# Side-chain substitutions in a minibinder against a RES domain-containing protein

The target was a RES domain-containing protein from the Bacteroidota/Chlorobiota group, or possibly one domain of it: MFVYRISLARWAGALSGSGRPGRWNSAGQYVVYTASSRALSCLEYLVHVGGERAFMRYKLTQIEIPDKCSRQIILPASLPENWHRVQNYHLCQPVGDRWADGLESLILMVPSAIISDEFNIIINPAHPQFSQVKISEIKDFTFDQRL

The starting design was a 94-residue minibinder: HITLDFIEEMYFDQADAMINKFAKEIKEVPKEDKKKFTKDFLKKLEKAMKKFIKKFLKNAKKLGFSEKETKDFVKLIKEIHKAVKEYIIRRFLN

The site consisted mostly of target loops, including S16 to P21, A27 to Y30 and A126, along with helical residues such as W11, A100 and D101. Binder helix 1 lay along the S16 to P21 loop, helix 3 reached Q29, D101, P125 and A126, and both helices met target Y30.

Every binding outcome here came from a prediction, as did every structure; nothing was measured. Each variant was ranked against the template, meaning the best design up to that point.

## R91T

The predicted effect of R91T was strongly negative. On binder helix 3, R91 had hydrogen-bonded to the backbone of target P125 and rested against P125 and A126. Threonine was probably too short to span that distance, and the variant could not be placed reliably on the target.

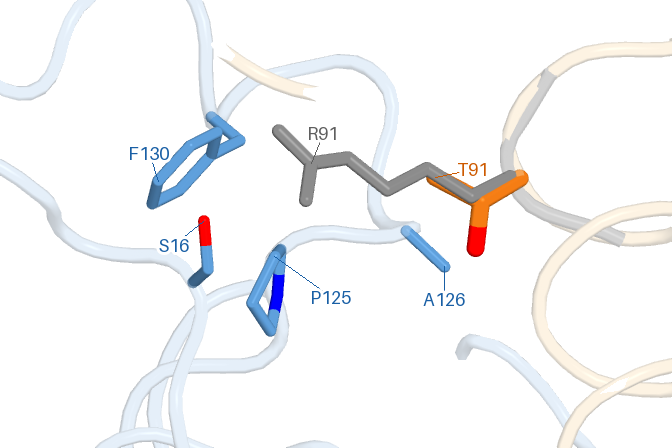
R91T overlaid on the template's pose, with the old side chain in gray, the new one in orange and target residues, including P125 and A126, in blue. Only one of the repeated predictions is pictured each time, with dashes for its possible hydrogen bonds; only those that persist from model to model count as bonds in the text.

## D16Y

D16Y was predicted to bind far worse. From helix 1, D16 had hydrogen-bonded to target S18, Y30 and the G19 backbone while forming a salt bridge with R20. A bulky, neutral ring likely suited neither the space nor the charge of this polar niche, and no dependable binding mode emerged.

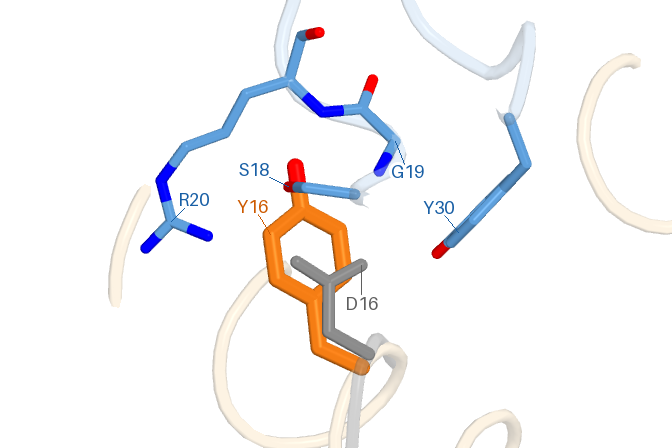
D16Y overlaid on the template's pose, with target S18, G19, R20 and Y30.

## A15E and V84L

Together, A15E and V84L had a large negative predicted effect. Binder A15 on helix 1 had only grazed target Y30, while V84 on helix 3 sat against it. Added charge or bulk may have crowded that ring, but the variant's placement was uncertain and neither mutation was tested alone.

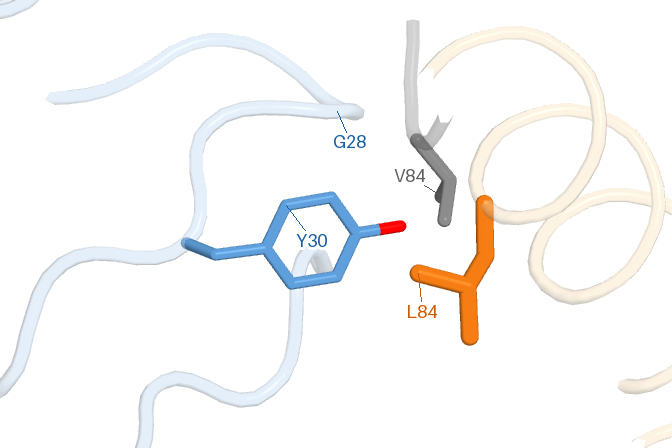
V84L beside target G28 and Y30.

## F12L

With F12L, the design was predicted to bind worse. The helix 1 phenylalanine had covered target G19, R20 and P21. Leucine kept the hydrophobic character but lacked the broad, flat face that presumably fitted this loop. The modelled complex was too uncertain to show what leucine touched.

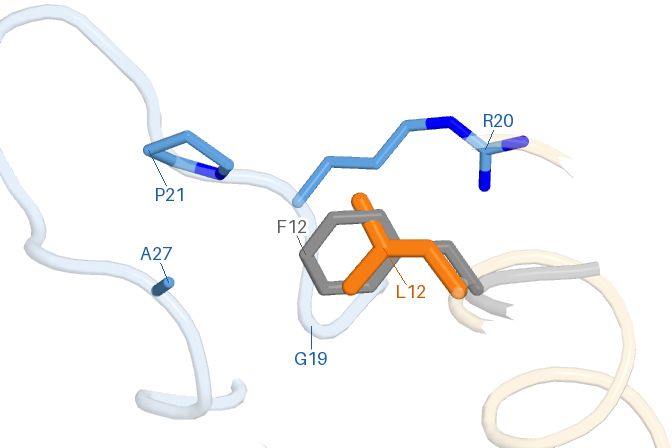
F12L superimposed on the template's pose near target G19, R20 and P21.

## R90F

R90F made predicted binding far worse. On helix 3, R90 had formed a hydrogen bond with target Q29 and a salt bridge with D101. Phenylalanine could supply neither, and a nonpolar ring was probably a poor neighbour for the carboxylate. The variant had no trustworthy docked position.

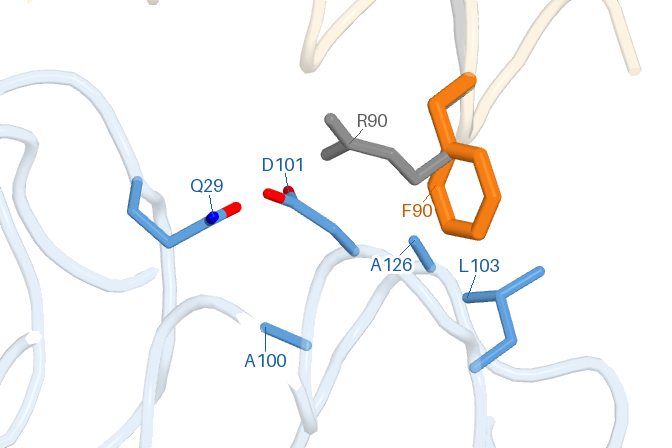
R90F laid onto the template's pose near target Q29 and D101.

## A23V and I80H

The pair A23V and I80H was also predicted to bind much worse. Neither A23 on helix 1 nor I80 on helix 3 had touched the target consistently, and the variant's position was unresolved, so contacts did not explain the result. Disturbed packing within the binder was one possibility.

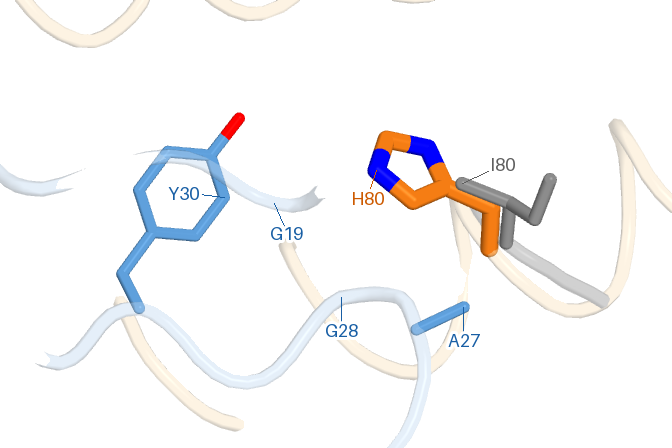
I80H overlaid on the template's pose, with target A27, G28 and Y30.

## I19V

The predicted effect of I19V was strongly positive, and this variant replaced the starting design as the template. Both isoleucine and valine leaned on target Y30 from helix 1, so the contacts offered no clear reason. Trimming one carbon may have let the helix settle more comfortably while preserving the hydrophobic contact.

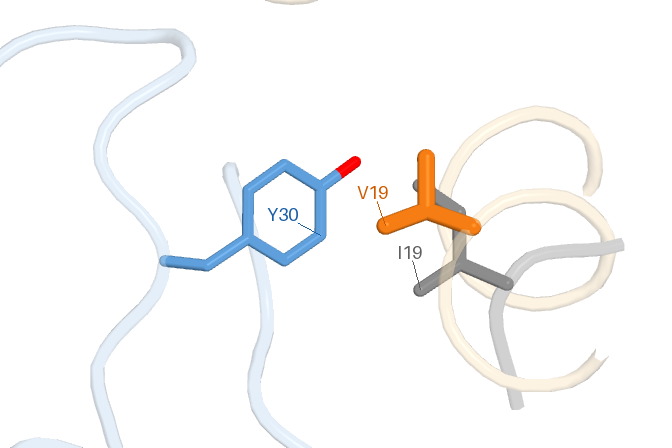
I19V next to target Y30.

## E9D and A15V

Combining E9D with A15V gave better predicted binding, and both helix 1 mutations joined I19V in the template. Binder E9 had formed a salt bridge with target R20; D9 kept it and added a backbone hydrogen bond to the same residue. V15, like alanine, merely brushed target Y30. The new bond could have helped, but the pairing left the credit undivided.

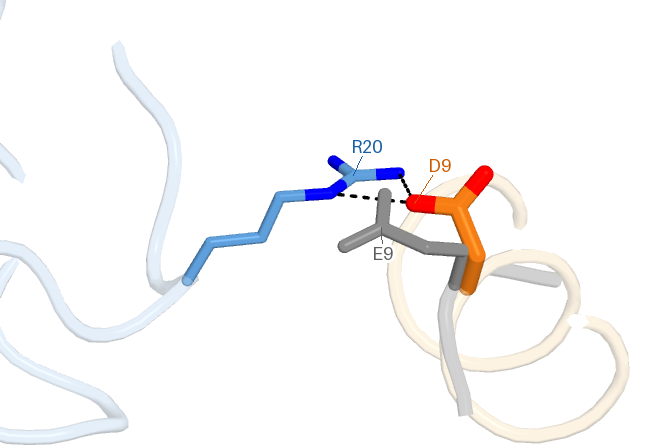
E9D next to target R20.

## Y87V

Y87V was predicted to bind far worse. The helix 3 tyrosine had lain against target Q29 and Y30, whereas valine met G28 instead. Binder V84 also lost Y30, while binder A83 picked up target A27 and R91 gained a hydrogen bond to Q29. This suggested that the small, branched side chain let helix 3 shift away from Y30, with the new contacts failing to compensate.

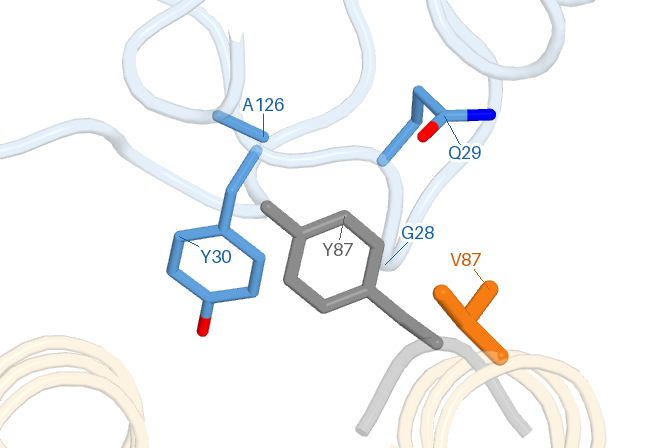
Y87V with target G28, Q29 and Y30.

## D16E

D16E had a strongly negative predicted effect. Glutamate preserved the charge that had paired with target R20, yet the binder could no longer be positioned with confidence. The extra methylene probably pushed the carboxylate out of line with target S18, Y30 and the G19 backbone. Hydrogen bonds depend on distance and angle, so even a conservative swap can be costly.

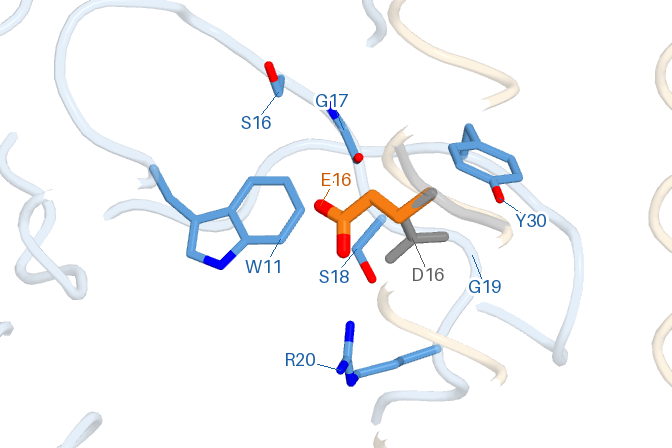
D16E superimposed on the template's pose among target S18, G19, R20 and Y30.

## F12W

F12W was predicted to bind better and was carried into the template. Tryptophan retained the contacts with target G19, R20 and P21 and extended to A27, so its larger ring system plausibly covered the loops more fully. Over on helix 3, binder R91 gained packing against target D101 and hydrogen bonds to the A100 and D101 backbones, which may also have contributed.

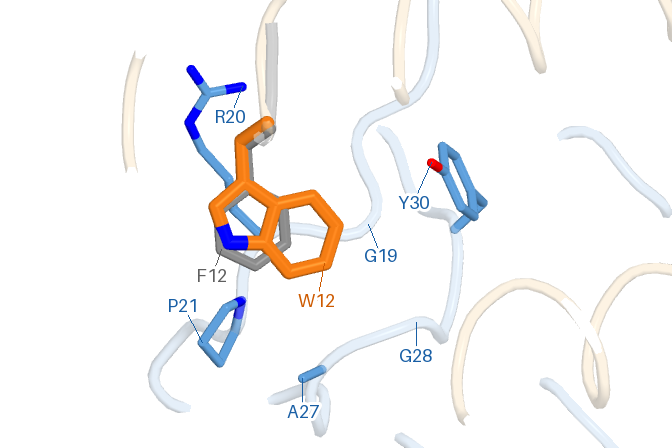
F12W with target G19, R20, P21 and A27.

## Y87I and R91M

For Y87I with R91M, the predicted effect was large and negative. Binder position 87 traded target Y30 for G28, and V84 lost Y30, echoing Y87V. M91 only skimmed target A126, giving up arginine's salt bridge to D101 and its hydrogen bonds to the A100 and D101 backbones. New contacts from binder F6 to target E52 and from D9 to R53 suggested a shifted binder. Either mutation could have been responsible.

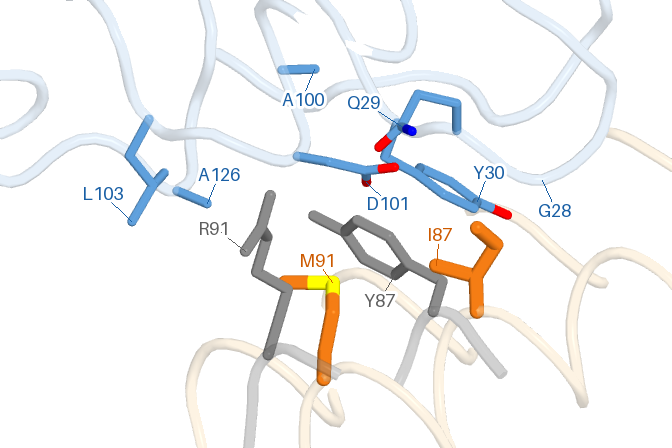
Y87I and R91M with target G28, Y30, D101 and A126.

## D16M and Y87I

The variant carrying D16M and Y87I was predicted to bind much worse. Methionine had no carboxylate to reproduce the polar network of binder D16, and isoleucine removed the ring that had rested on target Y30. Both were plausible liabilities, but their effects could not be separated, and the model gave no reliable arrangement to inspect.

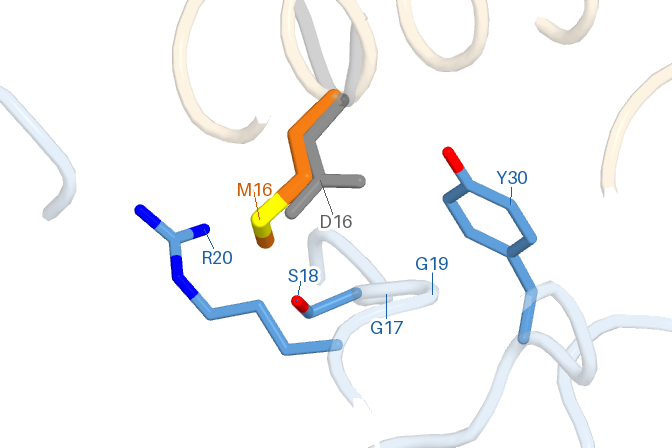
D16M laid onto the template's pose near target S18, R20 and Y30.

## D16Q and R90H

Predicted binding was far worse with D16Q and R90H. Neutral glutamine replaced the binder's acid facing target R20, and a shorter, mostly uncharged histidine replaced the arginine facing D101. Losing either salt bridge might have mattered, although the complex was too poorly defined to confirm this.

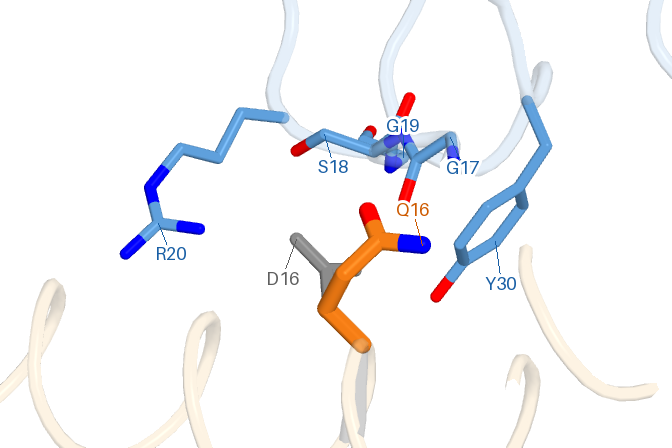
D16Q overlaid on the template's pose near target S18, G19, R20 and Y30.

## R90K

The predicted effect of R90K was about neutral, and the template kept arginine. Lysine maintained the salt bridge to target D101, which, set beside R90F, suggested that positive charge was the main requirement here. Binder R91 switched its hydrogen bonding from the target's A100 and D101 backbones to that of P125 with no evident net cost.

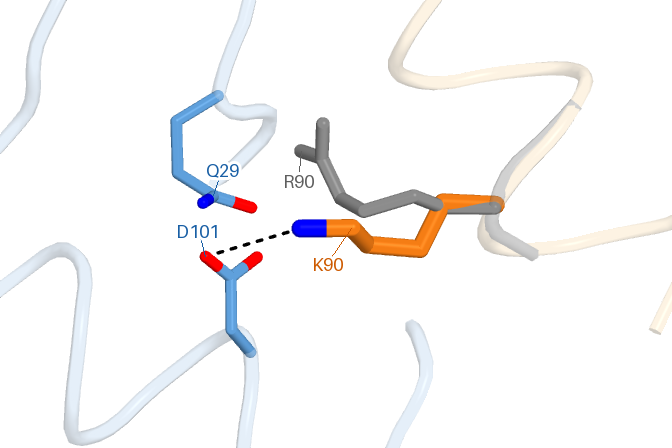
R90K beside target Q29 and D101.

## V15I

V15I left predicted binding essentially unchanged, so valine stayed. Both side chains made only glancing contact with target Y30, and there was apparently room for another carbon. Binder R91 lost its packing on target D101 and its bonds to the A100 and D101 backbones, again implying that this particular arrangement was dispensable.

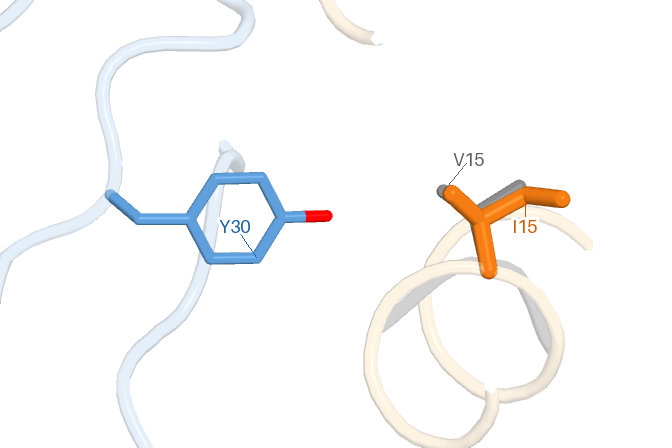
V15I beside target Y30.

## W12H

W12H had a large negative predicted effect. Where tryptophan had spanned target G19, R20, P21 and A27, histidine reached only R20. Binder R91 also moved to the target P125 backbone, but that shift had been tolerated in R90K. Lost coverage by the smaller, more polar ring was therefore the likelier cause, consistent with F12L and F12W.

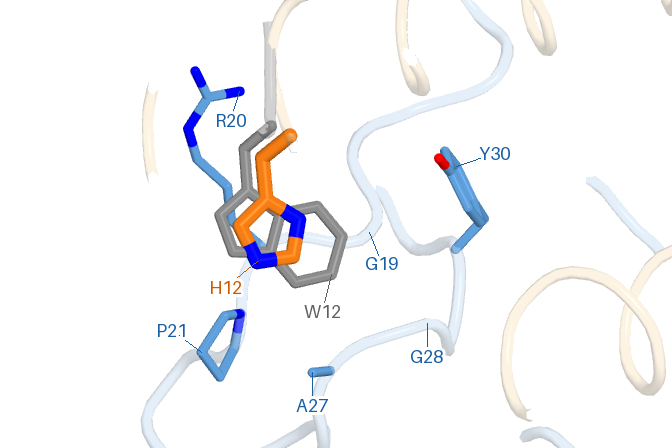
W12H with target G19, R20, P21 and A27.

## Y87L

Y87L was predicted to bind worse and was not kept. Leucine still touched target Y30, while binder R91 exchanged its bonds to the A100 and D101 backbones for a hydrogen bond to Q29. Staying on Y30 may explain why the penalty was milder than for Y87V, though an aliphatic side chain seemed an incomplete substitute for tyrosine's ring.

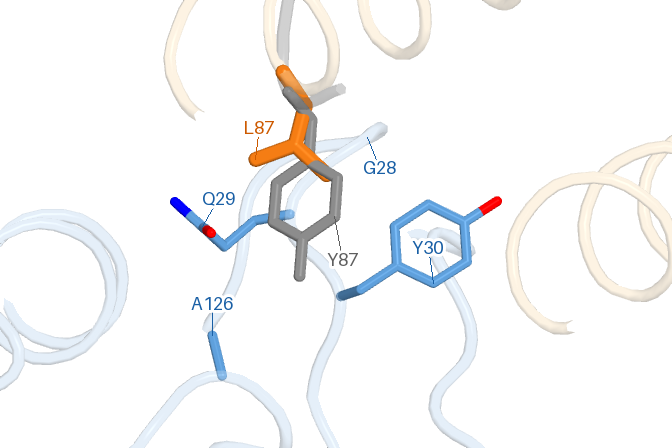
Y87L with target G28, Q29 and Y30.

## The final design and what this target wants

The top-ranked design carried E9D, F12W, A15V and I19V and was predicted to bind far better than the start, with a confidently modelled interface. Its sequence was: HITLDFIEDMYWDQVDAMVNKFAKEIKEVPKEDKKKFTKDFLKKLEKAMKKFIKKFLKNAKKLGFSEKETKDFVKLIKEIHKAVKEYIIRRFLN

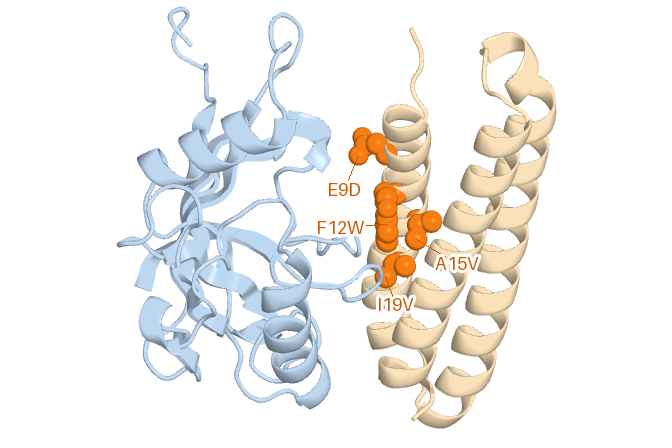
The whole final complex, with the target in pale blue, the binder in pale orange and the side chains that differ from the start as orange spheres.

On binder helix 1, the predictions favored aspartate at 16, where it engaged target S18, G19, R20 and Y30; every variant replacing it fared far worse. Binder D9 and D13 completed an acidic cluster around target R20. Position 12 did best with a broad aromatic side chain, tryptophan ahead of phenylalanine.

Around target Y30, the favored binder residues were valine at 19 and tyrosine at 87, with valine retained at 84 and either valine or isoleucine accepted at 15. Near the end of helix 3, the predictions favored arginine or lysine at 90 to pair with target D101, and arginine at 91, whose polar partners varied.

The changes to avoid, by the same predictions, were lengthening or neutralizing D16, shrinking the ring at 12, putting aliphatic residues at 87, especially beta-branched ones, and removing the long, positively charged side chains at 90 and 91.